User: The target is Methylated-DNA-[protein]-cysteine S-methyltransferase DNA binding domain-containing protein, from Lactobacillales.

Target sequence: MAEITENTKKILEVILNLKEGQVMSYRDVGALAGLPNGARQVSRILHSMSKKYELPWWRVVRSDRTIGLPEPAKSEQMELLKKEGISFTAQGKIIIEDELL

Starting binder: QSLAAQLTTEEQREDYYAALLFFGVIASSPESRKLELARGFVRFFQERGWDVFLFLEDIKPDMEPEDYEEMVRLVREVLQ

Backbone model:
């Protein structure tokens, strides 16, 4: 608790509130946490804290609704999202029925 | 410093964010998968002209030492 800054707590809260079938971009996670230029901090938190806090890291994607990871990790993230009901176009873009991003 | 300071476009910054996530994916993967994932990681950097060791120095303060050393070993193994 004392080791976690207030900004980190806000970002963690936003990520942990992502529900099954929801996605959000790095930029939008930061903005919702009150950090409009916080995408780098979001990515650092996903990198350093996903294992410890069991963060749903696969629900965070690029602003263009694609997965930025190279293979085989790209396909693995896609499968995690597909299991949650997310669909993809043939080009690998996430199909959003609502504007969740 | 380093790699993050060299990025000038939003596309490069988004790729850097993906690299951070990918690193976390490798760290939490089964041992049998780590080398294959690390090959993809290194290729990602090579395609962009990025120095993977410069990236590792960027993130070293945020890592447990054991996880950092593991990634350095994996990257070196891929590059040999």

All structures and effects on binding described here come from computational prediction, not from experiments.

What happens on mutating the binder's phenylalanine 44 to aspartate and aspartate 62 to threonine?

Advisor: Predicted affinity is about unchanged, so the starting binder remains the template, the design on which variants are built. Binder Asp44 lies against target Pro70, as the phenylalanine does. Binder position 62 trades a salt bridge with target Arg44 for a hydrogen bond to His47, while binder Glu14 ends up near the like charge of target Asp64.

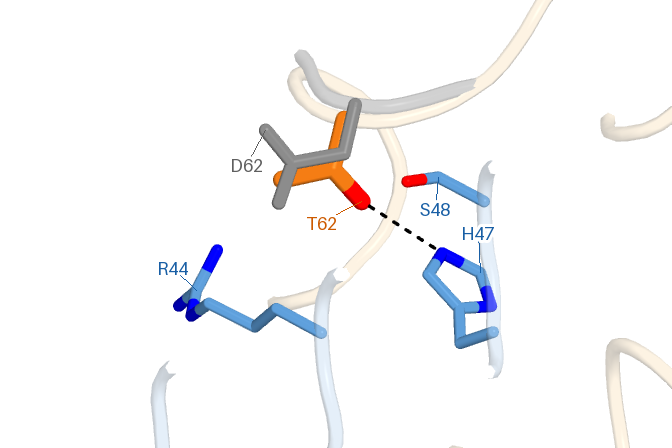
Aspartate 62 to threonine, with the old side chain gray, the new one orange, and target Arg44, His47 and Ser48 blue. The close-ups each come from a single predicted structure, whose polar contacts are dashed; some don't hold up in repeat predictions, and the text doesn't count them.

User: What about aspartate 15 to serine?

Advisor: This variant is a poorer predicted binder. Binder Asp15 forms a salt bridge with target Arg62, which neutral serine cannot do. That loss may be the cause, though the variant cannot be placed reliably on the target.

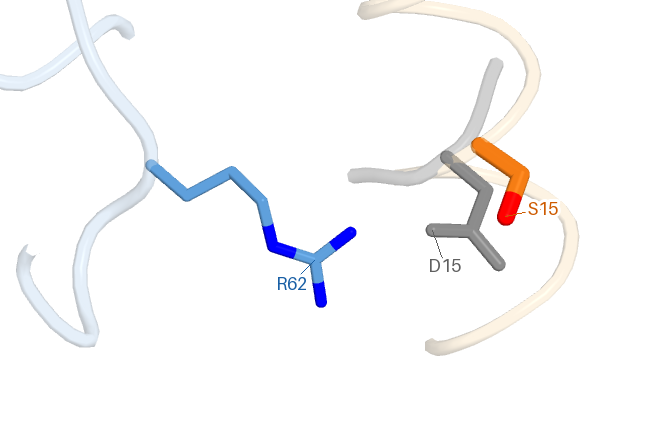
Aspartate 15 to serine, beside target Arg62.

User: And alanine 18 to aspartate?

Advisor: Predicted affinity rises sharply, and this becomes the template. Alanine touches only target Gly68. Aspartate keeps that contact and adds a hydrogen bond to target Tyr26 and a salt bridge with Arg62, so its carboxylate probably satisfies polar partners that a methyl group cannot. Binder Leu21 and Ser28 also gain contacts with target Leu46 and Lys51, respectively.

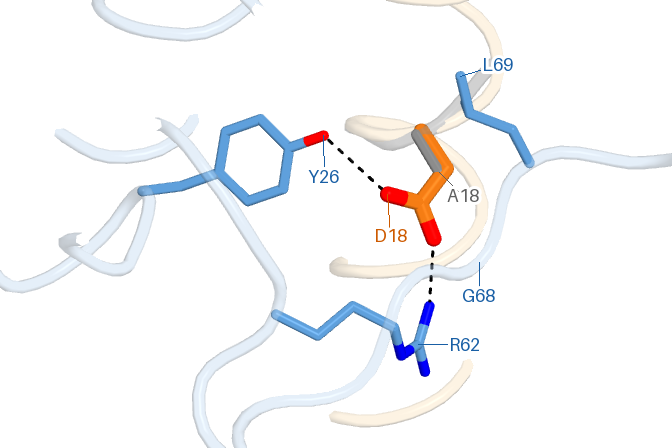
Alanine 18 to aspartate, among target Tyr26, Arg62, Gly68 and Leu69.

User: How does glutamate 14 to arginine fare alongside valine 25 to tryptophan?

Advisor: The pair comes out far behind in the prediction. Binder Glu14 hydrogen-bonds to the side chain and backbone of target Ser63, whereas arginine only grazes Arg62. Tryptophan keeps valine's contact with target Trp57 and extends to Leu69, Ala73, Glu76 and Gln77. The lost hydrogen bonds may outweigh that packing, but this variant cannot separate the mutations.

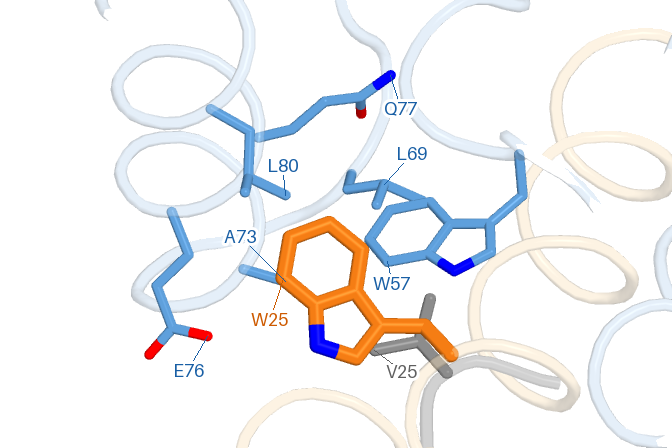
Valine 25 to tryptophan, near target Trp57, Leu69, Ala73, Glu76 and Gln77.

User: What do tyrosine 16 to phenylalanine and arginine 43 to lysine do?

Advisor: The variant is predicted to bind about equally well, and the template stays. Phenylalanine rests against target Arg40, which tyrosine only brushes, while lysine loses arginine's hydrogen bond to the backbone of target Glu71. These changes may cancel, or each may matter little.

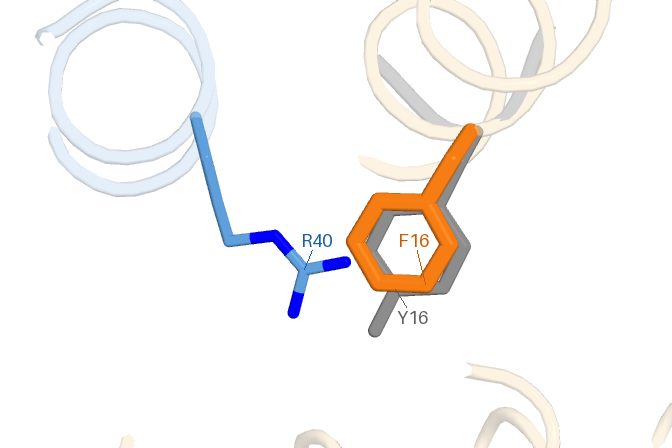
Tyrosine 16 to phenylalanine, beside target Arg40.

User: How about aspartate 18 to histidine?

Advisor: That mutation is expected to reduce affinity greatly. No trustworthy binding arrangement emerges, but a bulkier, mostly neutral ring is presumably a poor substitute for the carboxylate linking target Tyr26 and Arg62.

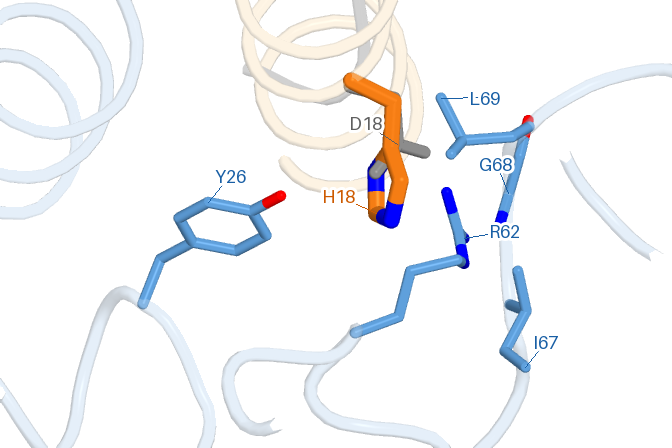
Aspartate 18 to histidine, near target Tyr26, Arg62 and Gly68.

User: And glutamate 14 to aspartate?

Advisor: Predicted affinity falls steeply. Aspartate still touches target Arg62 but loses the hydrogen bonds to Ser63. The charge is the same and the side chain is one carbon shorter, which suggests that reach matters here.

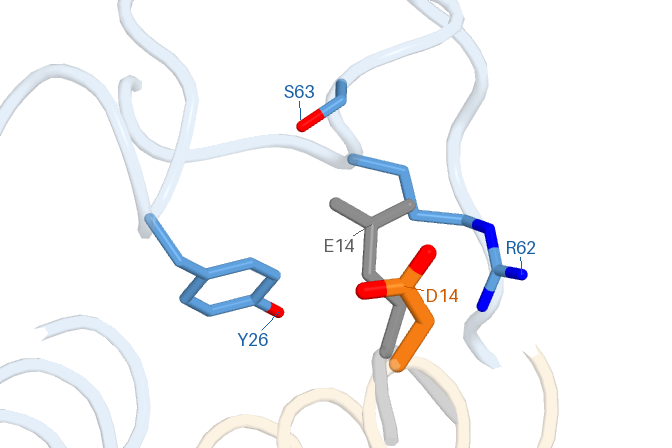
Glutamate 14 to aspartate, with target Tyr26, Arg62 and Ser63.

User: What follows from aspartate 18 to tyrosine with serine 28 to glycine?

Advisor: This is a much poorer predicted binder. Tyrosine removes the charge that pairs with target Arg62, and glycine removes the side chain at a position touching target Lys51. The modelled complex is too uncertain to show new contacts, and neither mutation can be blamed alone.

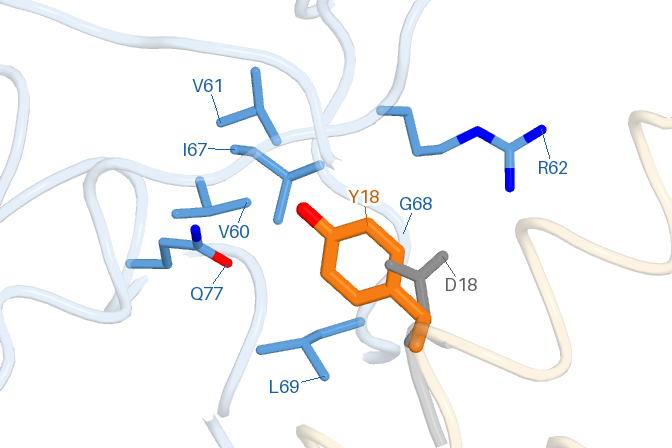
Aspartate 18 to tyrosine, near target Arg62, Gly68 and Leu69.

User: What about leucine 20 to valine plus valine 25 to alanine?

Advisor: Together they come out behind in the prediction. Binder Val20 retains leucine's contacts with target Ser43, Arg44 and His47, and its backbone gains a hydrogen bond to His47. However, binder Ala25 no longer reaches target Trp57, and binder Leu21 and Phe22 lose target Leu69. Thinner hydrophobic packing is a plausible cause.

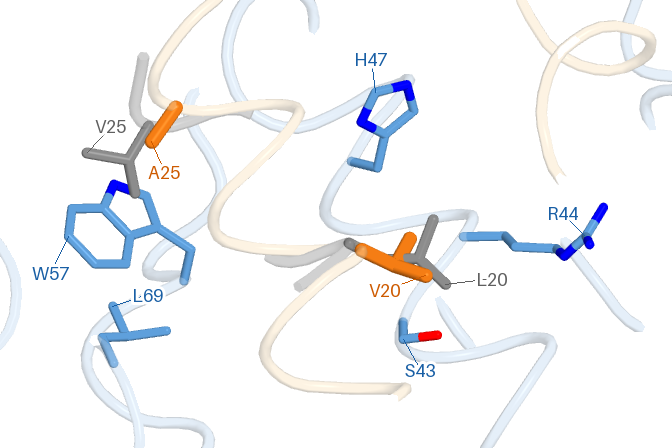
Leucine 20 to valine and valine 25 to alanine, with target Ser43, Arg44, His47, Trp57 and Leu69.

User: How does aspartate 18 to isoleucine compare?

Advisor: It is predicted to bind worse. Isoleucine fits against target Tyr26, Arg62, Gly68 and Leu69 but offers neither aspartate's hydrogen bond nor its salt bridge. Nonpolar contact apparently cannot fully replace them, even with binder Glu14 now pairing with target Arg62.

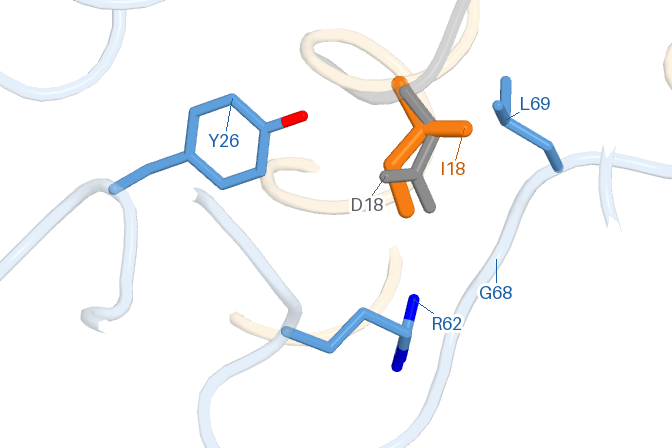
Aspartate 18 to isoleucine, among target Tyr26, Arg62, Gly68 and Leu69.

User: And leucine 37 to isoleucine, in the binder's second helix?

Advisor: Predicted affinity falls. Both side chains sit against target Pro72, so the contacts do not explain the difference.

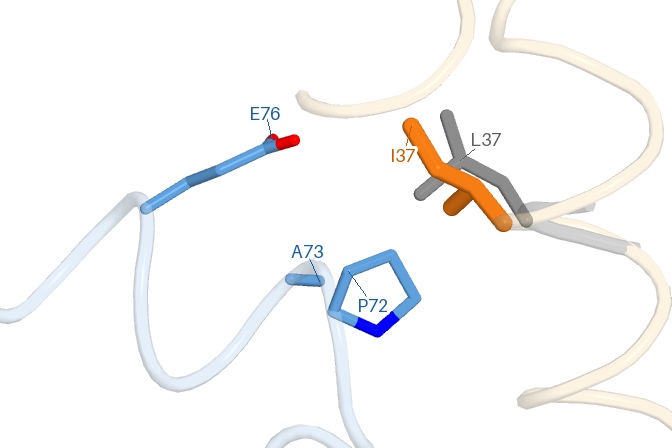
Leucine 37 to isoleucine, near target Pro72, Ala73 and Glu76.

User: What does glutamate 14 to arginine do alone?

Advisor: It is predicted to bind far worse, even without the tryptophan. The hydrogen bonds to target Ser63 disappear, and a positive charge now sits close to target Arg62, probably repelling it. Binder Tyr17 also loses its packing against target Tyr26, as does binder Asp18 against target Arg62.

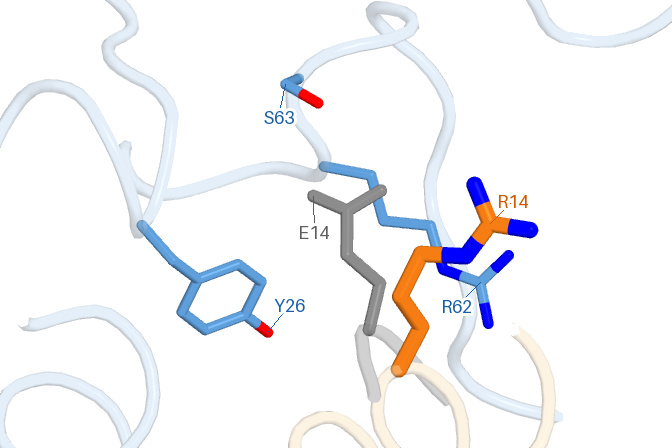
Glutamate 14 to arginine, with target Tyr26, Arg62 and Ser63.

User: How about tyrosine 17 to aspartate?

Advisor: This variant is a better predicted binder and becomes the template. Tyrosine lies across target Tyr26, Ala39, Arg40 and Ser43. Aspartate gives up Ala39 but forms a salt bridge with Arg40 and a hydrogen bond to Ser43, which seem to suit this polar patch better than a large ring does. Binder Tyr16 and the backbone of binder Arg13 also engage target Arg40.

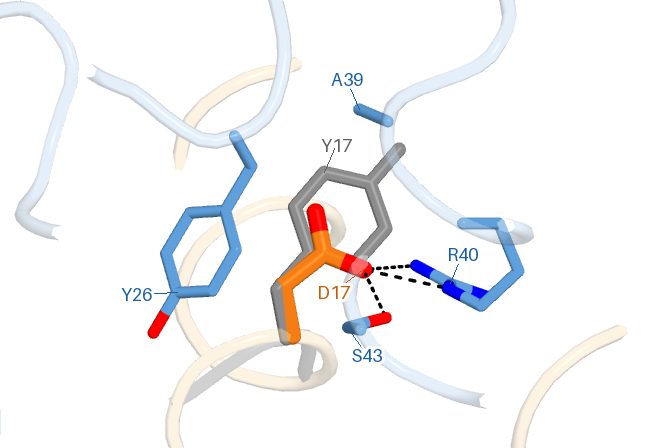
Tyrosine 17 to aspartate, among target Tyr26, Ala39, Arg40 and Ser43.

User: And glutamate 14 to asparagine?

Advisor: The mutation is expected to reduce affinity. Asparagine only skims target Arg62 and loses glutamate's contacts with Tyr26 and Ser63. Its amide can form hydrogen bonds, but like aspartate it appears too short to make them here.

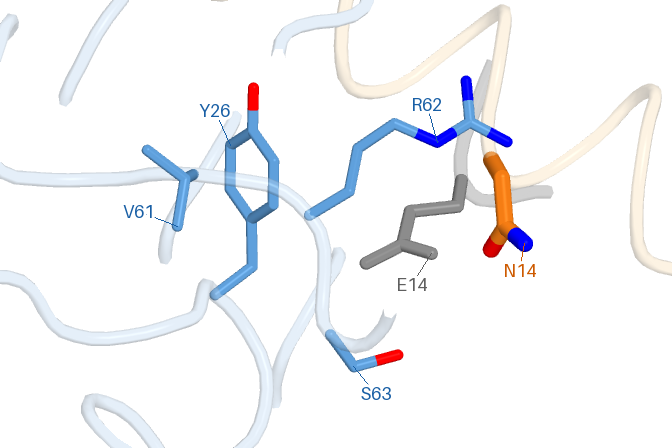
Glutamate 14 to asparagine, near target Tyr26, Arg62 and Ser63.

User: What happens with alanine 4 to leucine and aspartate 17 to tyrosine?

Advisor: The variant comes out behind in the prediction. Leu4, in a binder loop, makes fuller contact with target Arg40 than alanine does, but restoring tyrosine removes the salt bridge to Arg40 and the hydrogen bond to target Ser43. This agrees with the earlier preference for Asp17, while leucine's own effect remains unclear.

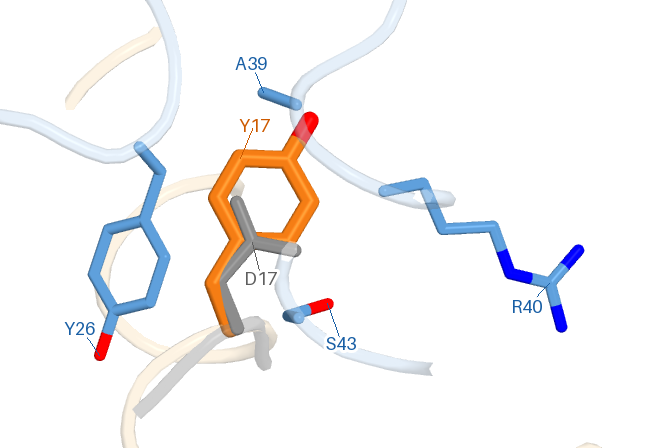
Aspartate 17 to tyrosine, among target Tyr26, Ala39, Arg40 and Ser43.

User: How does phenylalanine 22 to leucine fare?

Advisor: It is expected to enhance affinity and joins the template. Phenylalanine touches target Leu69, Pro70 and Ala73, whereas leucine keeps only Pro70. Binder Asp18 now reaches target Leu69, so the smaller side chain may let its neighbours settle better, though the contacts give no clear explanation.

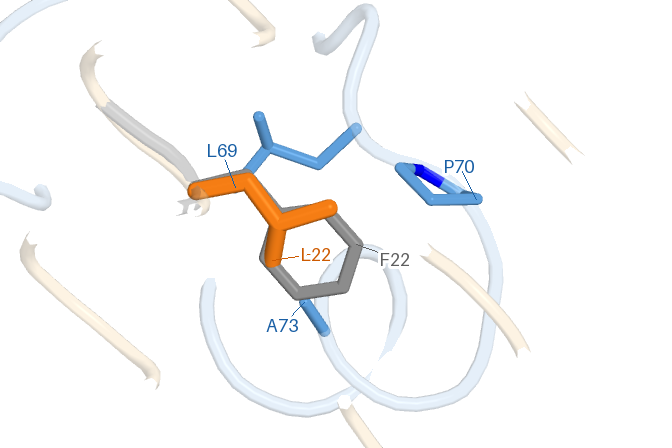
Phenylalanine 22 to leucine, beside target Leu69, Pro70 and Ala73.

User: What about isoleucine 59 to valine with aspartate 62 to leucine, in the binder's third helix?

Advisor: The pair comes out ahead in the prediction, and both mutations are kept. Valine loses isoleucine's faint contact with target Arg44 and His47. Binder position 62 exchanges its salt bridge with target Arg44 for packing against His47, while binder Leu21 gains target Tyr26 and loses Leu46. Covering the histidine ring may help, but neither mutation is tested alone.

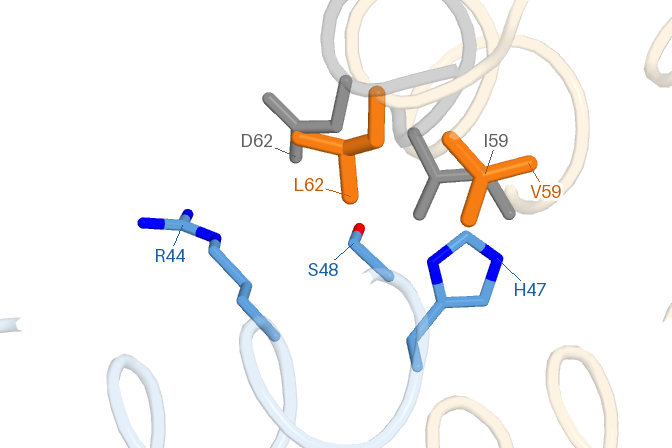
Aspartate 62 to leucine and isoleucine 59 to valine, with target Arg44, His47 and Ser48.

User: Which design is best overall, and what does this target want from a binder?

Advisor: The latest template is best, and is predicted to bind far better than the start. It carries tyrosine 17 to aspartate, alanine 18 to aspartate, phenylalanine 22 to leucine, isoleucine 59 to valine and aspartate 62 to leucine.

Final binder: QSLAAQLTTEEQREDYDDALLLFGVIASSPESRKLELARGFVRFFQERGWDVFLFLEDVKPLMEPEDYEEMVRLVREVLQ

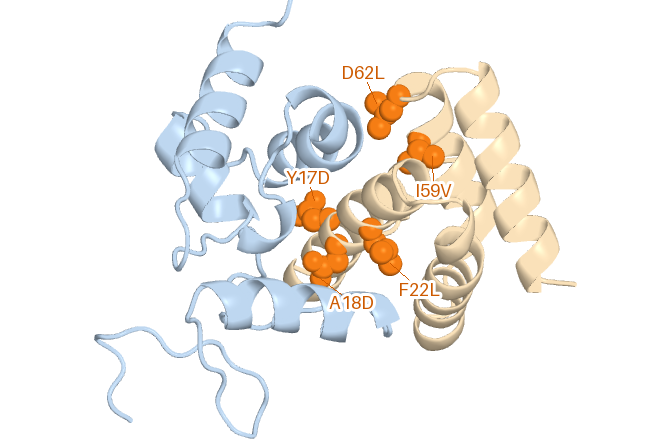
The final complex, with the target pale blue, the binder pale orange and side chains that differ from the start as orange spheres.

The predictions favor an acidic face on the binder's first helix. Asp15 and Asp18 pair with target Arg62, and Asp17 with target Arg40, supported by hydrogen bonds to target Tyr26 and Ser43. Binder position 14 does best with glutamate, whose length lets it hydrogen-bond to target Ser63.

Beside these charges, they favor medium-sized hydrophobic side chains: binder Leu20 and Leu62 against target His47, binder Leu21 and Val25 against target Trp57, and binder Leu22 and Leu37 against target Pro70 and Pro72, respectively. The salt bridge to target Arg44 appears dispensable.

On the binder, the predictions disfavor a shorter or positive residue at 14, loss of the acid at 15, 17 or 18, and especially a ring at 18. They also argue against isoleucine at 37 and against trimming positions 20 and 25 together.